Biochemist: The target is a DUF995 domain-containing protein from Mesorhizobium: MASVAPAHAESYSNLQSSGYKTSKLTRGASGSLGWYVSNGEKKFFCRMRATNAYVGKTGMVGFTSSGKQLSLDRKVYEQYAGGFDPSMPQLADLKAGRLNARSVGYCVPAK

The starting binder is a nanobody: EVQLVESGGGLVQAGGSLRLSCAASGFTRDVFFEGWYRQAPGKQRVVVASINSYGKTYYANSVKGRFTISRDNAKNTVYLQMNSLKPEDTAVYYCARVYFIGGGFTISWGQGTQVTVSS

A model of the two together, with the target as the first chain:
């Protein structure tokens, strides 16, 4: 997929470094899964990238392009992906808004 | 259904290079990762390299620094650039795509392409 940001998009890294706070995982106005990111004056909605997440020590979920969460067999995933991925986020961290920038897509102004 | 077609295999002298291609057709976008796997005669098929939907790569220790996986989304094609080839790289190379259907993994395999590295 080509990485093309919409007009007026911000990067999550820029917002985070500027002291913006990240909400719990939610759906924006378009229904997309992501987070509101705000400093009290300006507010953005940052889309979650479609991705996978570990669940604790043994579990794993995947996300469809519509944001539907599906359980995955983590052993099978790791067998074919080449093993443990230390950069893989934890689902609990995604839900709480404790994010690595890799998990976040583009951010757009929100009302 | 995804169909995968490998190309680019062949006979090459040790130290040489090959570029494998895996063109995919049919169902094009969902949650997935893609990879290259190889199987030498009498051995198990093993992962060589993989790339997930956000570009995170994995390489088997035996190929790190010599092989590079990449993808061209416009062509729906995944490549394996193989440099500094050794006789022990001789194998049938398969590409695979892993994606979600019905709450589970689905794995589509290519038919394989032979790579033979002569001393």
């Amino acid at each position: 997929m080509a990485s093309v940001a919409p007009a007026h998009a911000e990067s999550y890294s820029n917002l985070q470094s500027s002291g913006y706070k990240t909400s719990k995982l939610t759906r924006g106005a378009s229904g997309s899964l992501g987070w509101y990111v705000s400093n009290g004056e300006k507010k953005f909605f940052c889309r979650m990238r479609a991705t996978n997440a570990y669940v604790g020590k043994t579990g794993m979920v995947g996300f469809t392009s519509s944001g539907k969460q599906l359980s995955l067999d983590r052993k099978v995933y790791e067998q074919y992906a080449g093993g443990f991925d230390p950069s893989m986020p934890q689902l609990a961290d995604l839900k709480a808004g404790r994010l690595n920038a890799r998990s976040v897509g583009y951010c757009v102004p929100a009302k | 259904e995804v169909q995968l077609v490998e190309s680019g295999g062949g006979l090459v002298q040790a130290g040489g290079s090959l570029r494998l291609s895996c063109a995919a057709s049919g169902f094009t976008r969902d949650v997935f990762f893609e990879g290259w796997y190889r199987q030498a005669p009498g051995k198990q098929r093993v992962v060589v390299a993989s790339i997930n939907s956000y570009g995170k790569t994995y390489y088997a220790n035996s190929v790190k620094g010599r092989f590079t996986i990449s993808r061209d989304n416009a062509k729906n094609t995944v490549y394996l650039q193989m440099n500094s080839l050794k006789p022990e790289d001789t194998a049938v190379y398969y590409c695979a795509r892993v994606y979600f259907i019905g709450g589970g993994f689905t794995i589509s395999w290519g038919q394989g392409t032979q790579v033979t590295v002569s001393s």

How does it sit?

Structural biologist: All structures and outcomes here are computed, not measured. With each chain numbered sequentially, binder Phe33, Tyr37, Ile107 and Trp109 surround Tyr80 on a target helix. In CDR2, Ser50 hydrogen-bonds to the backbone of target Ala81, while CDR3's Phe100 and Phe105 cover target Leu72.

Biochemist: What happens with Y54W+G103W+I107G?

Structural biologist: It is predicted to destabilize the complex greatly. In the parent, the best design so far, Tyr54 rests on target Ala50 and Ile107 on target Tyr80. Glycine removes a hydrophobic side chain and the tryptophans add bulk, but without a reliable pose the cause is uncertain.

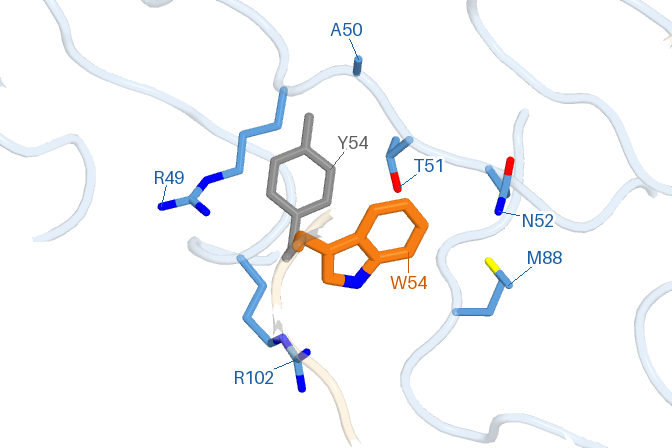
Y54W overlaid on the parent's pose near target Ala50 and Arg102, with the old side chain gray, the new orange and target residues blue. These views use one predicted model apiece and draw its polar contacts as dashes; the text follows the consensus of the predictions, so the two can differ.

Biochemist: And S50T+F100I+F105V?

Structural biologist: Destabilization is predicted. The parent's phenylalanines cover target Leu70, Leu72 and Val76, which smaller side chains may reach poorly, and threonine might crowd target Ala81. The variant cannot be placed confidently, so these are inferences.

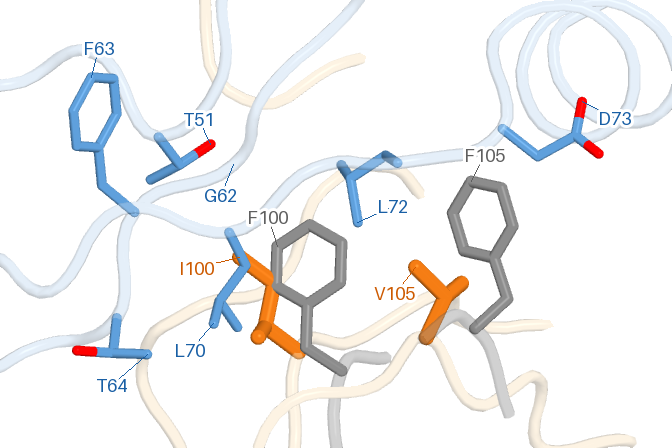
F100I+F105V near target Leu70 and Leu72.

Biochemist: What about G103D+F105I?

Structural biologist: Predicted stability is about unchanged, so the parent stays. In CDR3, Asp103 gains a salt bridge to target Lys68, while Ile105 keeps target Leu72 but loses Asp73, Val76 and Tyr77. Gain and loss may cancel.

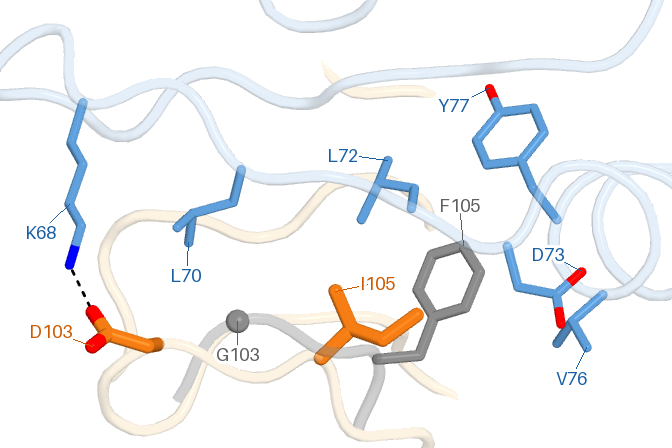
G103D+F105I near target Lys68, Leu72 and Tyr77.

Biochemist: How does Y54L+G103Y fare?

Structural biologist: The pair is predicted to destabilize the complex. It removes the ring lying against target Ala50 and adds one where glycine grazes target Leu70 and Ser71. No dependable pose shows which matters.

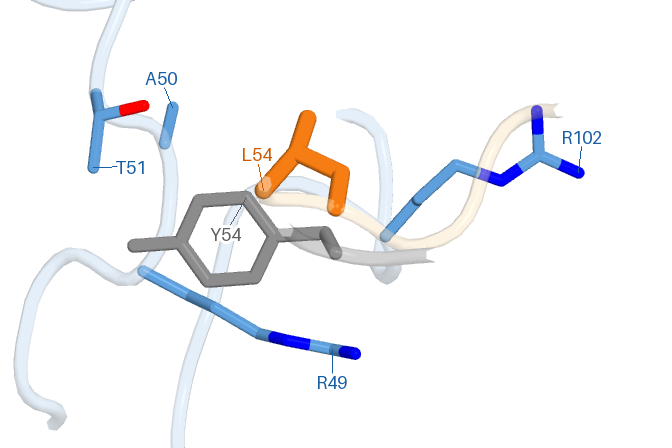
Y54L near target Ala50 and Arg102.

Biochemist: And F33L, in CDR1?

Structural biologist: This replacement is predicted to stabilize the complex and is carried forward. Leucine keeps the ring's contacts with target Tyr77, Tyr80 and Ala81, so a smaller hydrophobic group may fit that helix more comfortably. Elsewhere, binder Tyr54 gains target Arg102, and binder Phe100 loses target Gly62.

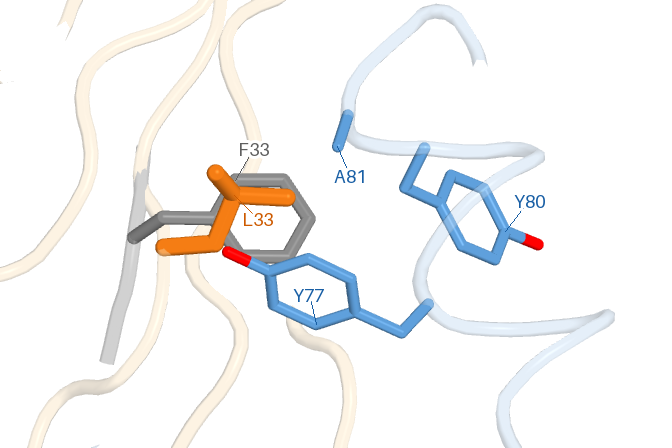
F33L beside target Tyr77, Tyr80 and Ala81.

Biochemist: What does F32W do next door?

Structural biologist: It makes little predicted difference and is dropped. Tryptophan keeps target Asn52, Gly62 and Leu72, exchanging contact with Thr51 for a hydrogen bond to the backbone of target Phe63, apparently an even trade.

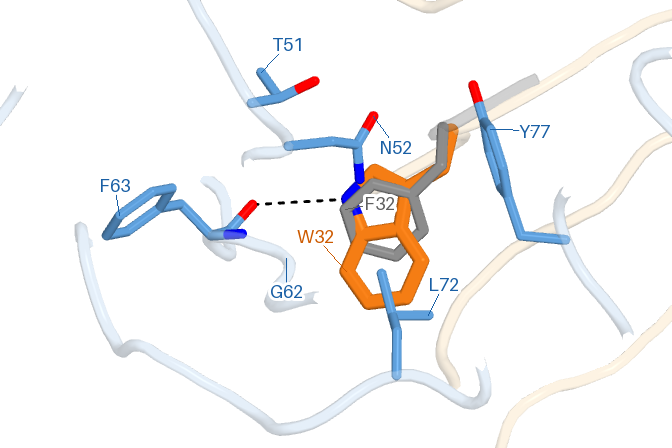
F32W near target Asn52, Phe63 and Leu72.

Biochemist: And F32L+Y58L?

Structural biologist: Together they are predicted to stabilize the complex, giving a new parent. Leu32 retains only target Asn52, and Leu58 in CDR2 keeps target Ala81 but loses Gly82. Meanwhile, the binder's own Asn52 hydrogen-bonds to target Ser87, and binder Phe100 regains target Gly62. Smaller side chains may let neighbors settle closer, though neither replacement is isolated.

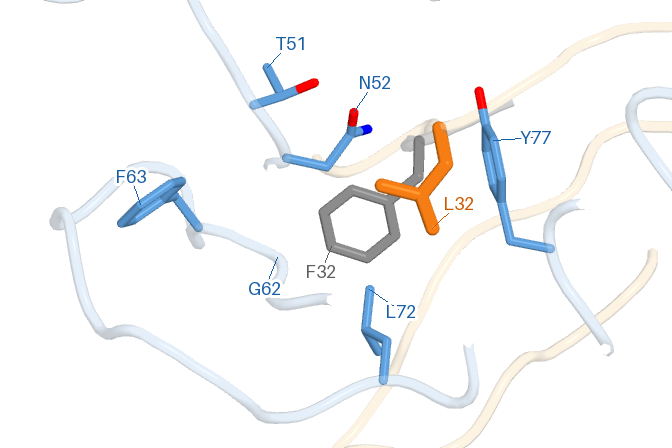
F32L near target Thr51, Asn52 and Gly62.

Biochemist: What comes of L32I+S50L+I107Y?

Structural biologist: Strong destabilization is predicted. In the parent these positions meet target Asn52, Ala81 and Tyr80, respectively; the variant has no trustworthy pose. Leucine lacks Ser50's hydroxyl and needs more room, which is one possible cause.

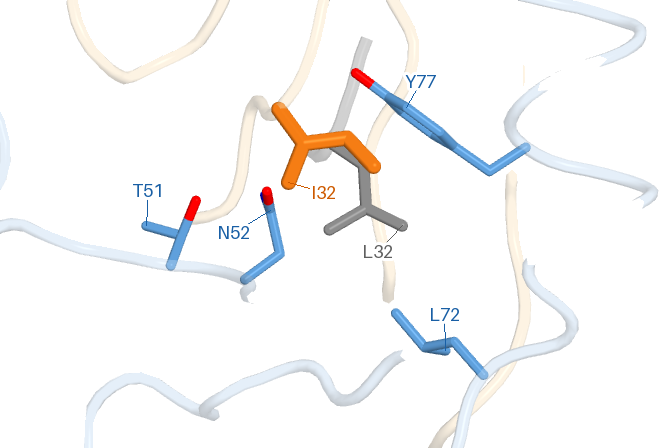
L32I near target Thr51 and Asn52.

Biochemist: How about R29Y+G103F?

Structural biologist: Predicted stability holds level, and the parent stays. Tyr29 in CDR1 loses arginine's hydrogen bond to target Ser65, while Phe103 lies against target Leu70, perhaps compensating with hydrophobic contact.

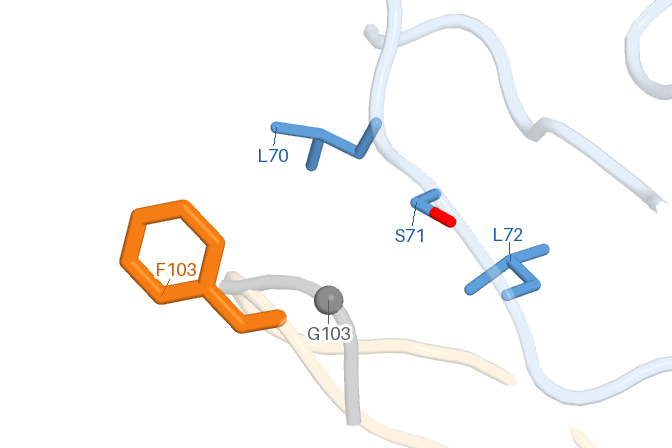
G103F near target Leu70, Ser71 and Leu72.

Biochemist: And L32F+S50Y?

Structural biologist: This is predicted to destabilize the complex severely. Phe32 adds contacts with target Leu72 and Tyr77, but Tyr50 loses the hydrogen bond to target Ala81, and binder Phe100 leaves target Gly62 and Phe63. The added rings may prop the surfaces apart.

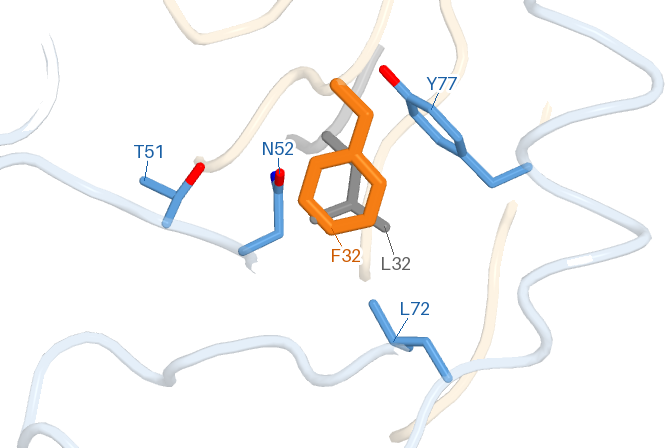
L32F near target Asn52, Leu72 and Tyr77.

Biochemist: What about Y54I+L58Y?

Structural biologist: The prediction is essentially unchanged, so neither is kept. Ile54 stays against target Arg102 and trades Ala50 and Pro89 for Arg49. Tyr58 recovers target Gly82, while binder Lys56 loses target Pro86. Contacts shift without evident benefit.

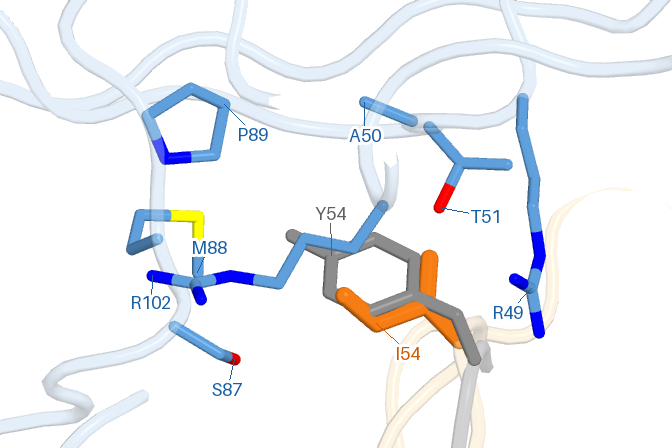
Y54I near target Arg49, Ala50 and Arg102.

Biochemist: And R29Q+G103I?

Structural biologist: This round is predicted to be neutral, leaving the parent in place. Gln29 loses the hydrogen bond to target Ser65, and Ile103 only brushes target Ser71. With so little gained in return, that bond seems dispensable.

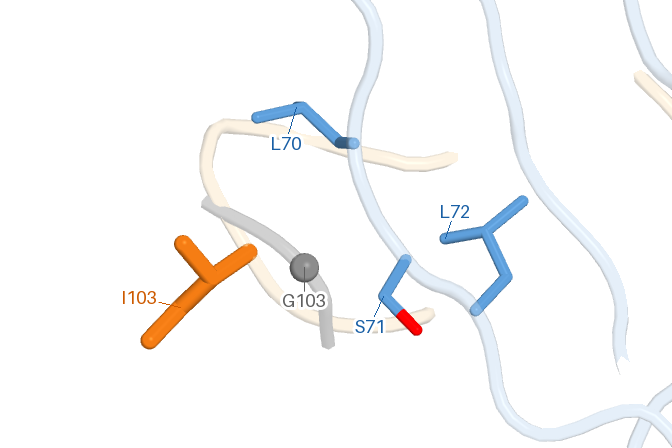
G103I near target Leu70 and Ser71.

Biochemist: What does V31S+K56R do?

Structural biologist: Predicted stability hardly moves, and the parent stays. Ser31 gives up a marginal contact with target Thr51. Arg56, long and positive like lysine, meets the same target Pro86 and Ser87.

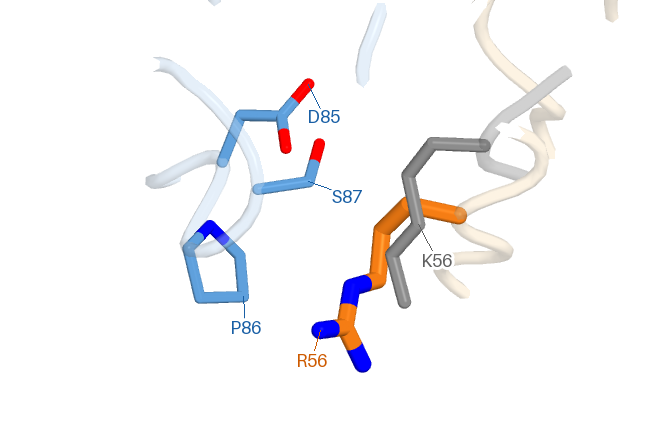
K56R near target Asp85, Pro86 and Ser87.

Biochemist: And L33K+S50I?

Structural biologist: The complex is predicted to be greatly destabilized, with no reliable pose. Lysine could bury a charge against target Tyr77 and Tyr80, and isoleucine's side chain cannot hydrogen-bond to target Ala81. Either might be responsible.

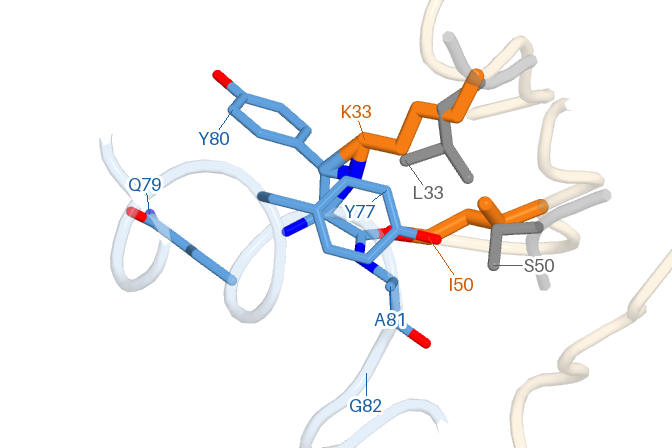
L33K+S50I near target Tyr77, Tyr80 and Ala81.

Biochemist: How does D30Q+Y54I+G103D fare?

Structural biologist: It is predicted to stabilize the complex greatly and becomes the parent. Where Asp30 in CDR1 hydrogen-bonds to the backbone of target Ser65, the longer, neutral Gln30 reaches the strand backbone at target Phe63 and Thr64. Ile54 makes a backbone hydrogen bond to target Arg49, and Asp103 forms a salt bridge with target Lys68. Binder Val31 and Ser53 gain hydrogen bonds to target Thr51, although binder Phe105 loses target Asp73 and Tyr77.

Y54I and G103D each appear in neutral rounds, which hints at Gln30 or a cooperative effect. Those rounds have other accompanying replacements, however, so the credit cannot be divided.

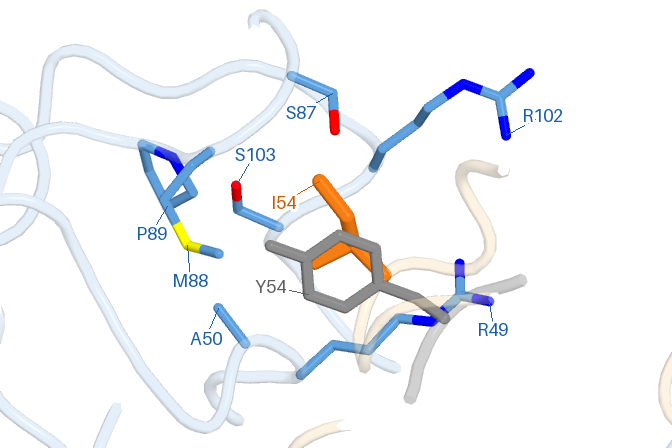
Y54I near target Arg49, Ser87 and Arg102.

Biochemist: And S53G+V98T+G102I?

Structural biologist: These are predicted to destabilize the complex. Gly53 loses serine's hydrogen bonds to target Thr51, and binder Val31 and Leu32 lose their hold on it too. In CDR3, the more polar Thr98 scarcely reaches target Tyr80, which valine rests against, and Ile102 only skims target Leu70. Loosening at Thr51 or Tyr80 could explain the decline.

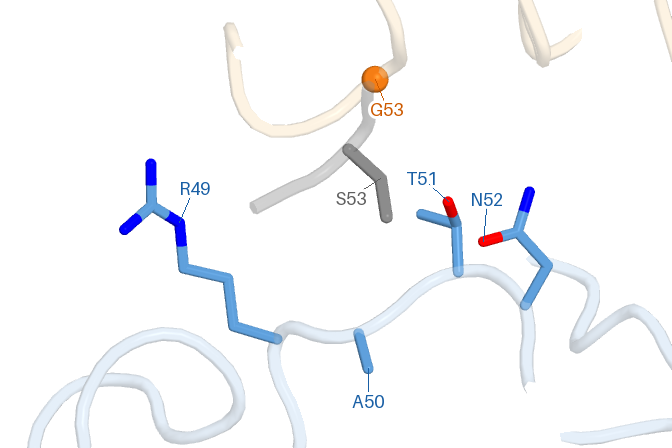
S53G near target Ala50, Thr51 and Asn52.

Biochemist: Which design is best overall?

Structural biologist: The one carrying D30Q+F32L+F33L+Y54I+Y58L+G103D, with a confidently modelled interface and a complex predicted to be far more stable than at the start: EVQLVESGGGLVQAGGSLRLSCAASGFTRQVLLEGWYRQAPGKQRVVVASINSIGKTLYANSVKGRFTISRDNAKNTVYLQMNSLKPEDTAVYYCARVYFIGDGFTISWGQGTQVTVSS

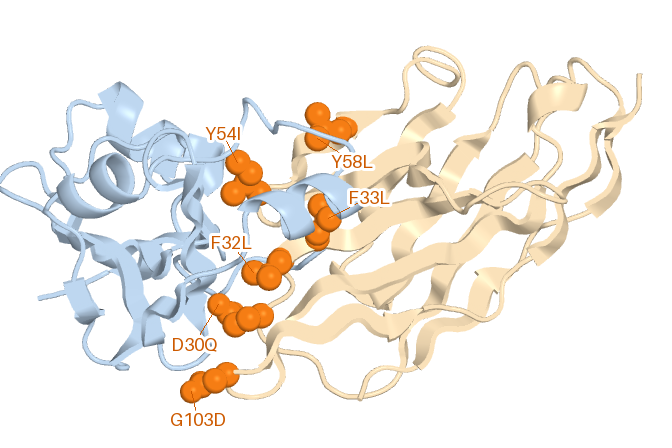
The final complex, with the target pale blue, the binder pale orange and changed side chains as orange spheres.

Biochemist: So what does this target want from a binder?

Structural biologist: The predictions favor hydrophobic and aromatic cover around target Tyr80, from binder Leu33, Tyr37, Val98, Ile107 and Trp109, with binder Phe100 and Phe105 over target Leu72. Leucine is preferred to phenylalanine at binder position 33, the only gain isolated, and leucines at 32 and 58 are favored as a pair.

Around that core, they favor a polar network: binder Gln30 to the target's strand backbone, binder Ser53 to target Thr51, and binder Asp103 to target Lys68, with binder Ile54 beside the target's Arg49 loop. Binder position 50 appears to want a small serine, since every larger residue tried there accompanies predicted destabilization, though never alone. With the same caution, the predictions discourage a charge at binder position 33, glycine at 53 or 107, and shrinking Phe100 and Phe105 together.